# Swapping side chains in an antibody Fv against a RidA family protein

The target, a RidA family protein from Betaproteobacteria: MGVVAPGSRLVFVAGQGGETEDGRLPPDFSGQARQALANLCVALAAAGAEPADVVKLTVLIVDHDETRLRVLGEALDRVWGAAMKPTCTLIPVPRLALDGMLFEVEALAALPA

The starting Fv: VH: EVQLVESGGGLIQPGGSLRLSCAASGFTLSNLFMSWVRQAPGKGLEWVSVIYNDVFDKYADSVKGRFTISRDNSKNTLYLQMSSLRAEDTAVYYCARLSARDPSYWGQGTMVTVSS VL: DIQMTQSPFTLSASVGDRVTITCRASQSIRKSLNWYQQKPGKAPKLLIYAADKLQSGVPSRFSGSESGTDFTLTISSLQPEDFATYYCQQLRLLPYTFGQGTKVEIK

Backbone model:
């Protein structure tokens, strides 16, 4: 459960795909998941936030299965380690916005006033 | 109780390489943004680099391509690998946890002098 | 990059004076600004974070405020231990740039 204090500033981070800085997508699911979470970290830093400030994740996965669930868990572990992970909803989807996209993550973070 | 201790500074010729270390105690480096900040003699502070876990790192333009930040969680140690050193890299290098929310922690600094 | 322009570069003051130091950001940084104090041979010490929040253990004579992109550090009654160099730093966007510093000297 995520609870925000009164007066908190909410940060809504748009869905991050696995594009590298040059705009290419890794060909495999694991590469896209890792890159999407790195892109999320960049977006959080730009808002003055850190992964510890995230209260909610929504993850969209093309062709979801339990192998991809394990890959997601490993990618989240790289960001949050042993700390409590944010609340997270995983939504299997038929496809994402662009051909070749396999993974997208959006986040809600809370900063103090 | 919280302590950051830098080491590895010294005198080096232009073009040389040097690795700085920052040993942390009283807290763990994991899940924290950790930075290097430098200060040339008589000058102001300059942010150099940041790392978060094995996920994210960034560099000031003045050091991109020459410096690499890294960490070893088993040793609770942050590193800065410097190469192609120039006279303008002469500075005290500080290891720091920079945050707008949590206490900031700074090491004592280690001096790097790049001179012929 | 966000440029932080700090003024004055040097300030002469007497014990008991009210001292004001200003930083201007080149674009909006909201409240993502820290103030540091640095004495010779020492690492910087955090005074103010989030533009106006006093760090634990810092005397209440220190305060911070902002108006738009202008940020102010105020020392209400200067003490002998406050002669030092002061820096602002923005934490909104990488690279996390510093102001050039303000040296507060004995008049």
């Amino acid at each position: 459960m995520g609870v925000v204090a009164p007066g908190s500033r909410l940060v809504f981070v748009a869905g991050q795909g696995g594009e590298t800085e040059d705009g290419r997508l890794p060909p495999d699911f694991s590469g896209q998941a890792r890159q999407a979470l790195a892109n999320l970290c960049v977006a959080l830093a730009a808002a003055g936030a850190e992964p510890a400030d995230v209260v909610k994740l929504t993850v969209l996965i093309v062709d979801h299965d339990e192998t991809r669930l394990r890959v997601l868990g490993e990618a989240l572990d790289r960001v949050w380690g042993a700390a409590m992970k944010p609340t997270c909803t995983l939504i299997p989807v038929p496809r994402l916005a662009l051909d070749g996209m396999l993974f997208e993550v959006e986040a809600l973070a809370a900063l103090p006033a | 109780e919280v302590q950051l201790v830098e080491s590895g500074g010294g005198l080096i010729q232009p073009g040389g390489s040097l690795r700085l270390s920052c040993a942390a105690s009283g807290f763990t480096l994991s899940n924290l943004f950790m930075s290097w900040v430098r200060q040339a003699p008589g000058k102001g502070l300059e942010w150099v680099s940041v790392i978060y876990n094995d996920v994210f790192d960034k560099y000031a333009d003045s050091v991109k391509g020459r410096f690499t930040i890294s960490r070893d969680n088993s040793k609770n140690t942050l590193y800065l690998q410097m190469s192609s050193l120039r006279a303008e890299d002469t500075a005290v290098y500080y290891c720091a946890r920079l945050s707008a929310r949590d206490p900031s922690y700074w090491g004592q600094g280690t001096m790097v002098t790049v001179s012929s | 990059d966000i440029q932080m322009t700090q003024s004055p570069f040097t300030l002469s003051a007497s014990v008991g004076d009210r001292v004001t130091i200003t930083c201007r950001a080149s674009q909006s940084i909201r409240k993502s600004l820290n103030w540091y104090q640095q004495k010779p041979g020492k690492a910087p010490k955090l005074l103010i974070y989030a533009a106006d929040k006093l760090q634990s253990g810092v005397p209440s004579r220190f305060s911070g405020s902002e108006s738009g992109t202008d940020f102010t550090l105020t020392i209400s009654s200067l003490q002998p231990e406050d002669f030092a160099t002061y820096y602002c730093q923005q934490l909104r966007l990488l690279p996390y740039t510093f102001g050039q510093g303000t040296k507060v000297e004995i008049k």

Numbering runs sequentially along each chain, not by an antibody scheme. All structures and binding outcomes here are computed predictions, and none comes from an assay.

The site centres on a target helix running through Ala38, Cys41, Val42, Ala45 and Ala46, next to Pro51 and a second stretch from Arg78 to Trp80. Around this largely nonpolar surface, target Glu21, Glu50, Asp53 and Arg78 offer charges. The heavy chain makes most of the starting contacts. Each step is compared with the working design, meaning the best one so far.

## 1. Heavy R97I

Taken alone, heavy R97I is predicted to make binding far weaker than in the starting design. Heavy Arg97, in CDR-H3, forms a salt bridge with target Glu50. Isoleucine has neither the charge nor the reach for that, and the variant finds no reliable binding position. The missing charge pair is the likely cause, and the arginine stays.

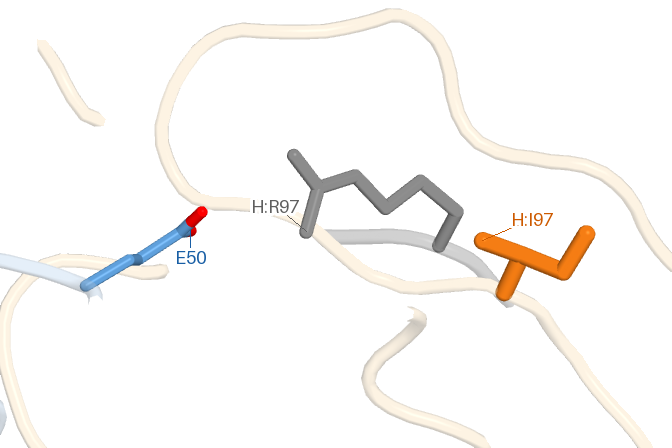
Heavy R97I beside target Glu50, with the old side chain gray, the new one orange and the target blue. Here and below, any dashes link polar atoms that lie close in one sampled model; a bond that most other predictions lack is treated as absent in the text.

## 2. Heavy Y52S and light R30Y

What heavy Y52S and light R30Y produce together is much weaker predicted binding. Heavy Tyr52, in CDR-H2, rests against target Pro51 and Val79 and hydrogen bonds to the Val79 backbone. Light Arg30, in CDR-L1, sits near another positive charge, target Arg9.

The variant cannot be placed with confidence. Losing the tyrosine ring plausibly outweighs any relief of repulsion, but the two effects are not separated. Both swaps are dropped.

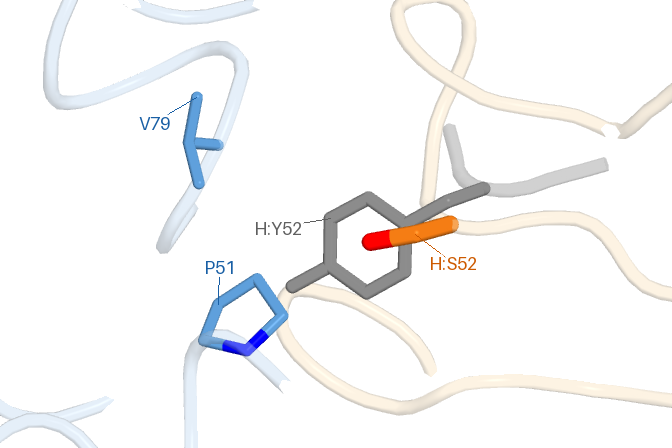
Heavy Y52S with target Pro51 and Val79.

## 3. Heavy D57E

With heavy D57E, computed affinity seems about the same. Neither aspartate nor the longer glutamate makes a lasting target contact from this CDR-H2 position, and the charge is conserved. Elsewhere, heavy Arg101 loses its packing against target Asp53 at no evident cost. The working design is unchanged.

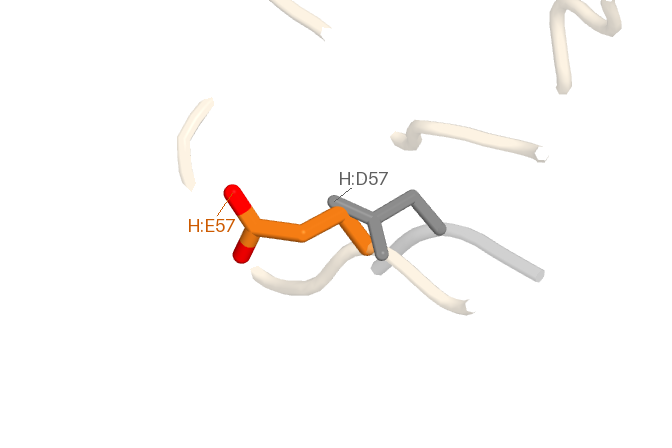
Heavy D57E, with no target residue near enough to draw.

## 4. Heavy K58F and light S32Y

The variant with heavy K58F and light S32Y should, by prediction, bind less tightly than the working design. Heavy Lys58, in CDR-H2, gives up a salt bridge with target Glu21, and phenylalanine finds nothing in its place. In CDR-L1, light Ser32 has no stable contact, whereas tyrosine lies against target Ala47 and Gly48 and hydrogen bonds to the Ala47 backbone. Heavy Arg101 again loses its packing on target Asp53.

The broken salt bridge may be masking a useful light chain contact, though a paired swap cannot establish that. Neither is kept.

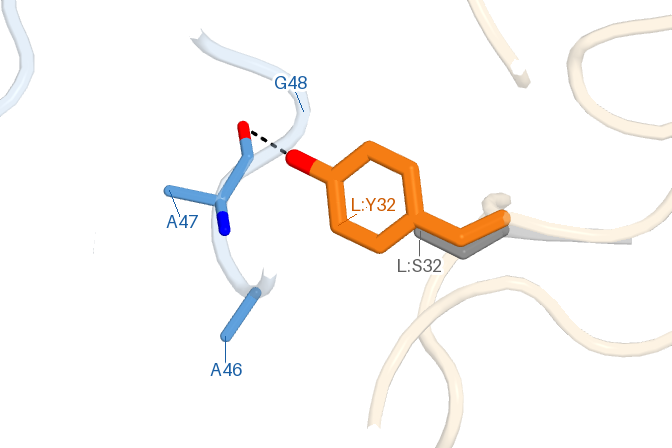
Light S32Y with target Ala46, Ala47 and Gly48, the old binder laid onto the new pose.

## 5. Light L93D

Our model suggests that light L93D leaves recognition of the target about the same. Light Leu93, in CDR-L3, touches target Ala46, while aspartate holds no steady contact. Meanwhile, heavy Arg101 settles against target Glu50, light Lys53 hydrogen bonds to the backbone of target Ala113, and light Arg30 is no longer near target Arg9. Either these shifts compensate or the leucine contributes little. The swap is not adopted.

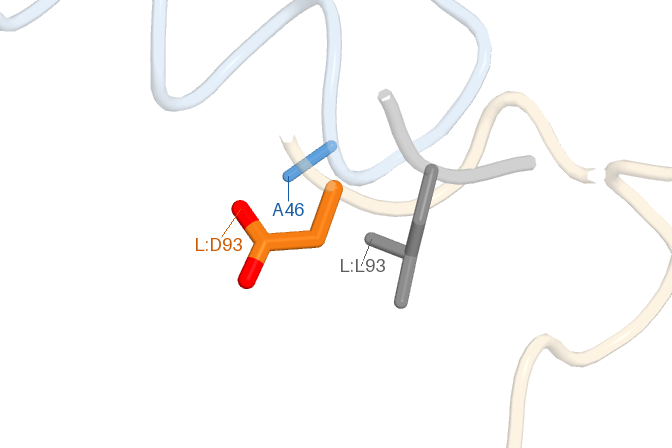
Light L93D beside target Ala46.

## 6. Heavy F33S

For heavy F33S, the predicted outcome is a large loss of affinity. Heavy Phe33, in CDR-H1, lays its ring against target Glu50 and Pro51. Small, polar serine would probably leave a hole there, and no dependable complex emerges. The phenylalanine stays.

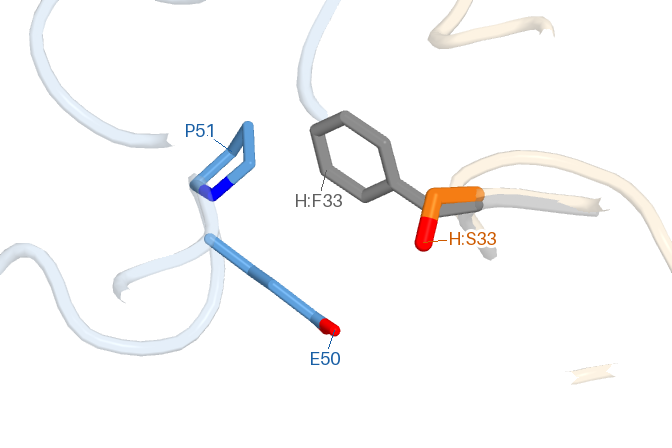
Heavy F33S with target Glu50 and Pro51, the variant laid onto the earlier design's pose.

## 7. Heavy P103D and light Y96Q

Taken together, heavy P103D and light Y96Q are predicted to tighten binding. Heavy position 103, in CDR-H3, has no steady target contact before or after. Light Tyr96, in CDR-L3, only grazes target Ala45, and glutamine makes no lasting contact. Heavy Arg101 loses its packing on target Asp53, and light Arg30 no longer lies near target Arg9.

Both of those shifts also occur in neutral steps, so the contacts do not explain the gain, and neither swap can take the credit alone. Both enter the working design.

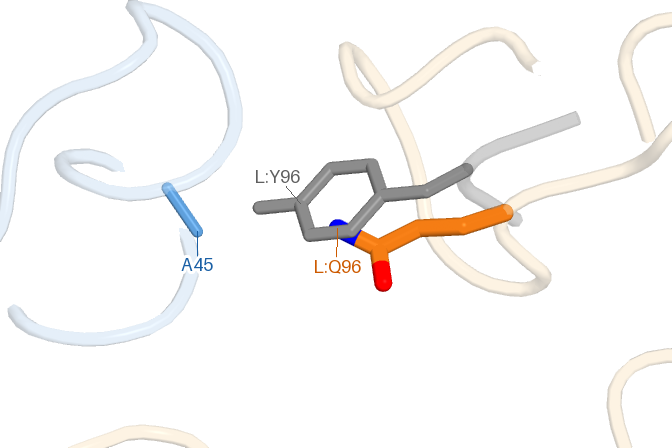
Light Y96Q beside target Ala45.

## 8. Heavy V55L

What heavy V55L produces in the model is weaker binding. Heavy Val55, in CDR-H2, fits against target Ala38, Arg78 and Val79. Leucine reaches target Arg34 but lets go of Val79. Farther off, heavy Asp103 comes near the like-charged target Glu50, and a hydrogen bond to the target Ala46 backbone passes from light Arg92 to light Ser32.

The longer side chain may nudge the whole Fv, which would make shape matter here as well as hydrophobicity. Valine is retained.

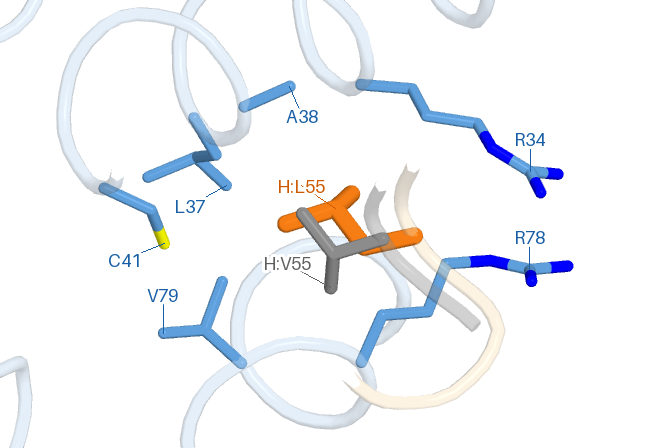
Heavy V55L among target Arg34, Leu37, Ala38, Cys41, Arg78 and Val79.

## 9. Heavy F33S

With heavy F33S made on the updated working design, computed affinity appears far lower. The ring of heavy Phe33 now lies against target Ala45 and Glu50, and serine again leaves no trustworthy binding position. The same result in two backgrounds suggests that this ring is an anchor, and it stays.

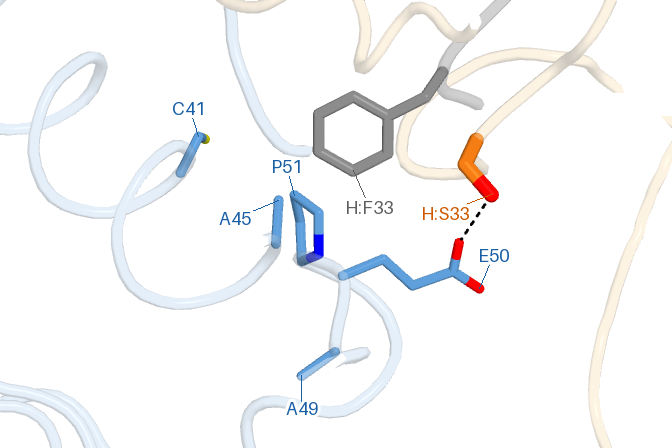
Heavy F33S with target Cys41, Ala45, Ala49, Glu50 and Pro51.

## 10. Heavy R97F

The heavy R97F variant is expected to bind far less tightly than the working design. The salt bridge to target Glu50 becomes a glancing touch, and heavy Tyr52 loses contact with target Cys41. Since both isoleucine and phenylalanine fare badly, nonpolar bulk seems no substitute for a long, positive side chain. The swap is dropped.

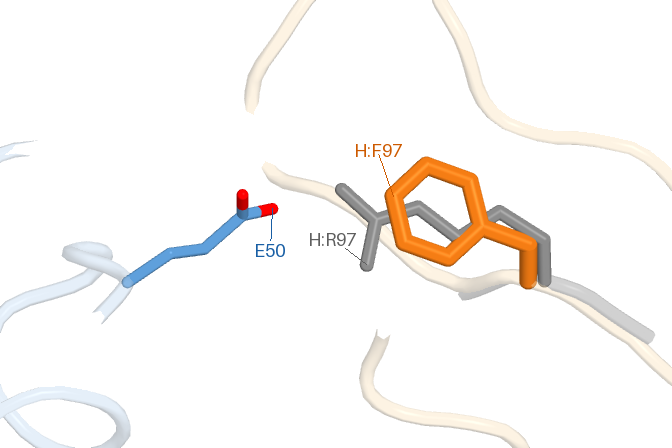
Heavy R97F beside target Glu50.

## 11. Heavy F33E and heavy Y52V

Our model suggests that heavy F33E with heavy Y52V severely hinders recognition. Heavy Phe33 covers target Ala45 and Glu50, while heavy Tyr52 covers target Cys41, Pro51 and Val79 and bonds to the Val79 backbone. Without the rings, no convincing complex forms.

Glutamate would probably repel target Glu50, and valine lacks tyrosine's reach and hydroxyl, though their shares of the loss are unknown. Neither is carried forward.

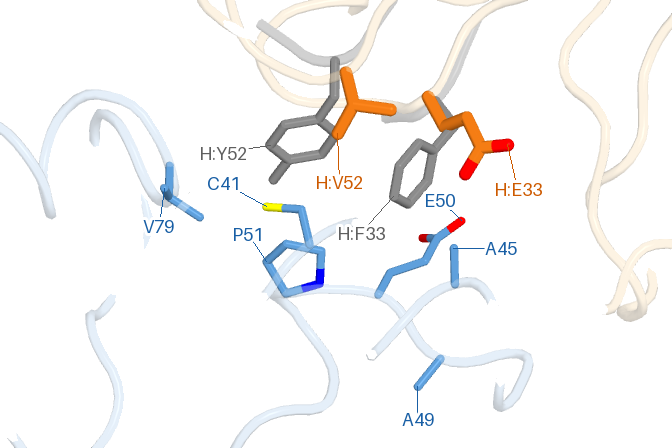
Heavy F33E and Y52V with target Cys41, Ala45, Ala49, Glu50, Pro51 and Val79, the variant laid onto the earlier design's pose.

## 12. Light S32L

For light S32L, the predicted outcome is a gain of affinity. Light Ser32 only brushes target Gly48, whereas leucine sits against both Ala47 and Gly48. Such small residues leave room at the end of the target helix, and a larger nonpolar side chain plausibly fills it. Tyrosine reaches the same patch in step 4, which hints that heavy K58F is the liability there. Light Leu32 joins the working design.

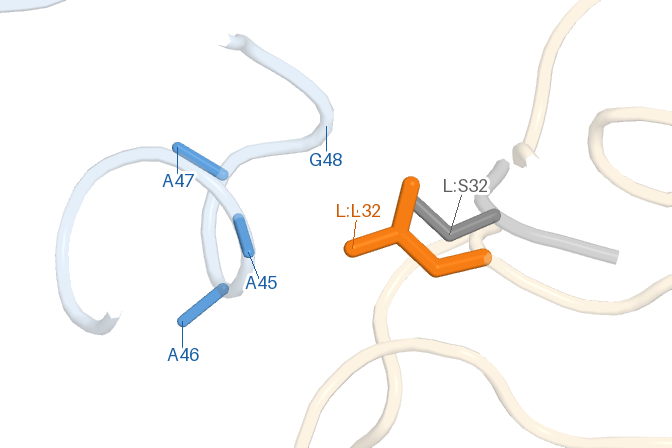
Light S32L with target Ala45, Ala46, Ala47 and Gly48.

## 13. Heavy D54P

On its own, heavy D54P is predicted to weaken binding greatly. Heavy Asp54, in CDR-H2, lies against target Arg78 and forms a salt bridge with it. Proline scarcely reaches that arginine, and heavy Asn31 loses its packing on target Trp80. Besides removing the charge, proline restricts the backbone and may distort the loop. Aspartate stays.

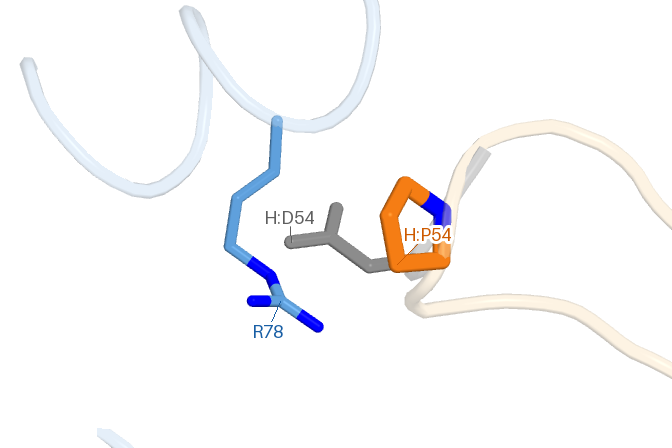
Heavy D54P beside target Arg78.

## 14. Light R92L

What light R92L produces is much weaker modelled binding. Arginine and leucine both contact target Ala46 from this CDR-L3 position, but light Leu32 loses its hold on target Ala47. The arginine may help seat the neighbouring loop, although so small a change in contacts does not fully explain so large a drop. The swap is discarded.

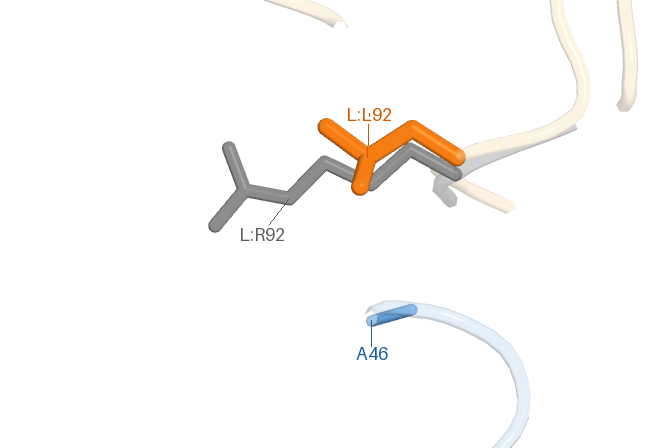
Light R92L beside target Ala46.

## 15. Heavy D54F

With heavy D54F, computed affinity seems lower than the working design's. The salt bridge and packing with target Arg78 give way to a backbone hydrogen bond to that residue. Both replacements tried here remove the negative charge, which points to the charge pair as useful. The milder loss than with proline may reflect the hydrogen bond or a less constrained loop. Aspartate is kept.

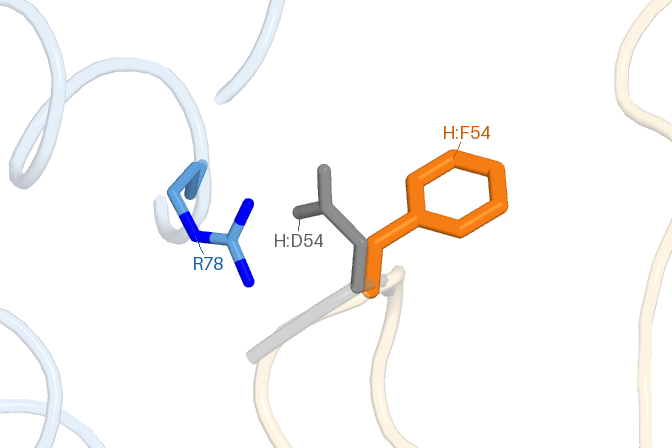
Heavy D54F beside target Arg78.

## 16. Light L94F

The light L94F variant should bind more tightly, according to the prediction. Light Leu94, in CDR-L3, has no persistent target contact, but phenylalanine reaches target Val42 and Ala45. Heavy Phe33 also regains contact with target Pro51. The larger ring probably buries more of the helix's nonpolar face, and the swap is kept.

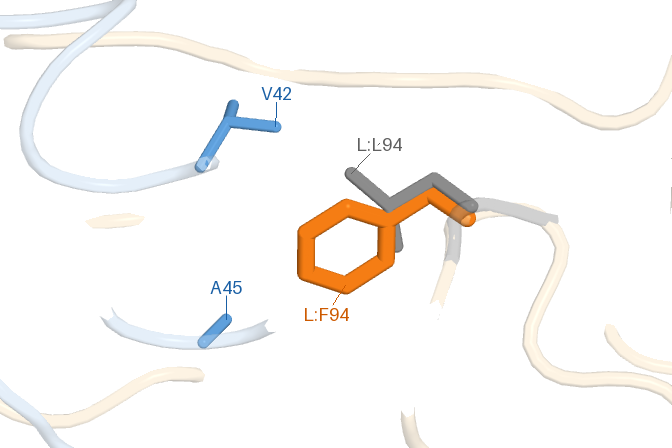
Light L94F with target Val42 and Ala45.

## The resulting design

The best design overall carries heavy P103D and light S32L, L94F and Y96Q. It is predicted to bind far better than the start, with a confidently modelled interface.

Its sequence: VH: EVQLVESGGGLIQPGGSLRLSCAASGFTLSNLFMSWVRQAPGKGLEWVSVIYNDVFDKYADSVKGRFTISRDNSKNTLYLQMSSLRAEDTAVYYCARLSARDDSYWGQGTMVTVSS VL: DIQMTQSPFTLSASVGDRVTITCRASQSIRKLLNWYQQKPGKAPKLLIYAADKLQSGVPSRFSGSESGTDFTLTISSLQPEDFATYYCQQLRLFPQTFGQGTKVEIK

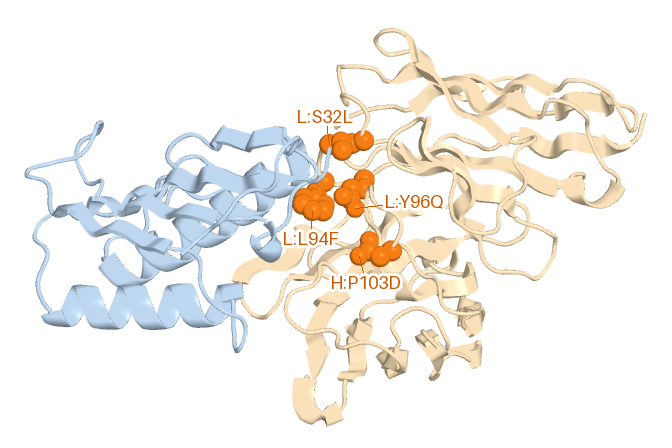
The whole final complex, with the target pale blue, the binder pale orange and the side chains that differ from the start as orange spheres.

## What this target wants

The predictions favor an aromatic core over target Cys41, Ala45, Pro51 and Val79. Heavy Phe33 has the clearest support, while heavy Tyr52 looks important but is only replaced in paired swaps. Beside them, compact valine suits heavy position 55 better than leucine.

Around that core they favor complementary charges, above all heavy Arg97 facing target Glu50 and heavy Asp54 facing target Arg78, and probably heavy Lys58 facing target Glu21. Heavy Asn31, Asn53, Phe56 and Arg101 also contact the target, but their preferences are untested.

On the light chain, they favor nonpolar side chains large enough to reach the target helix, namely Leu32 and Phe94, with Arg92 left in place. Heavy Asp103 and light Gln96 are favored as a pair for unclear reasons, and heavy position 57 and light position 93 tolerate the swaps tried.

The changes to avoid, on these predictions, are shrinking the core rings, trading salt bridges for nonpolar bulk, and putting proline at heavy position 54.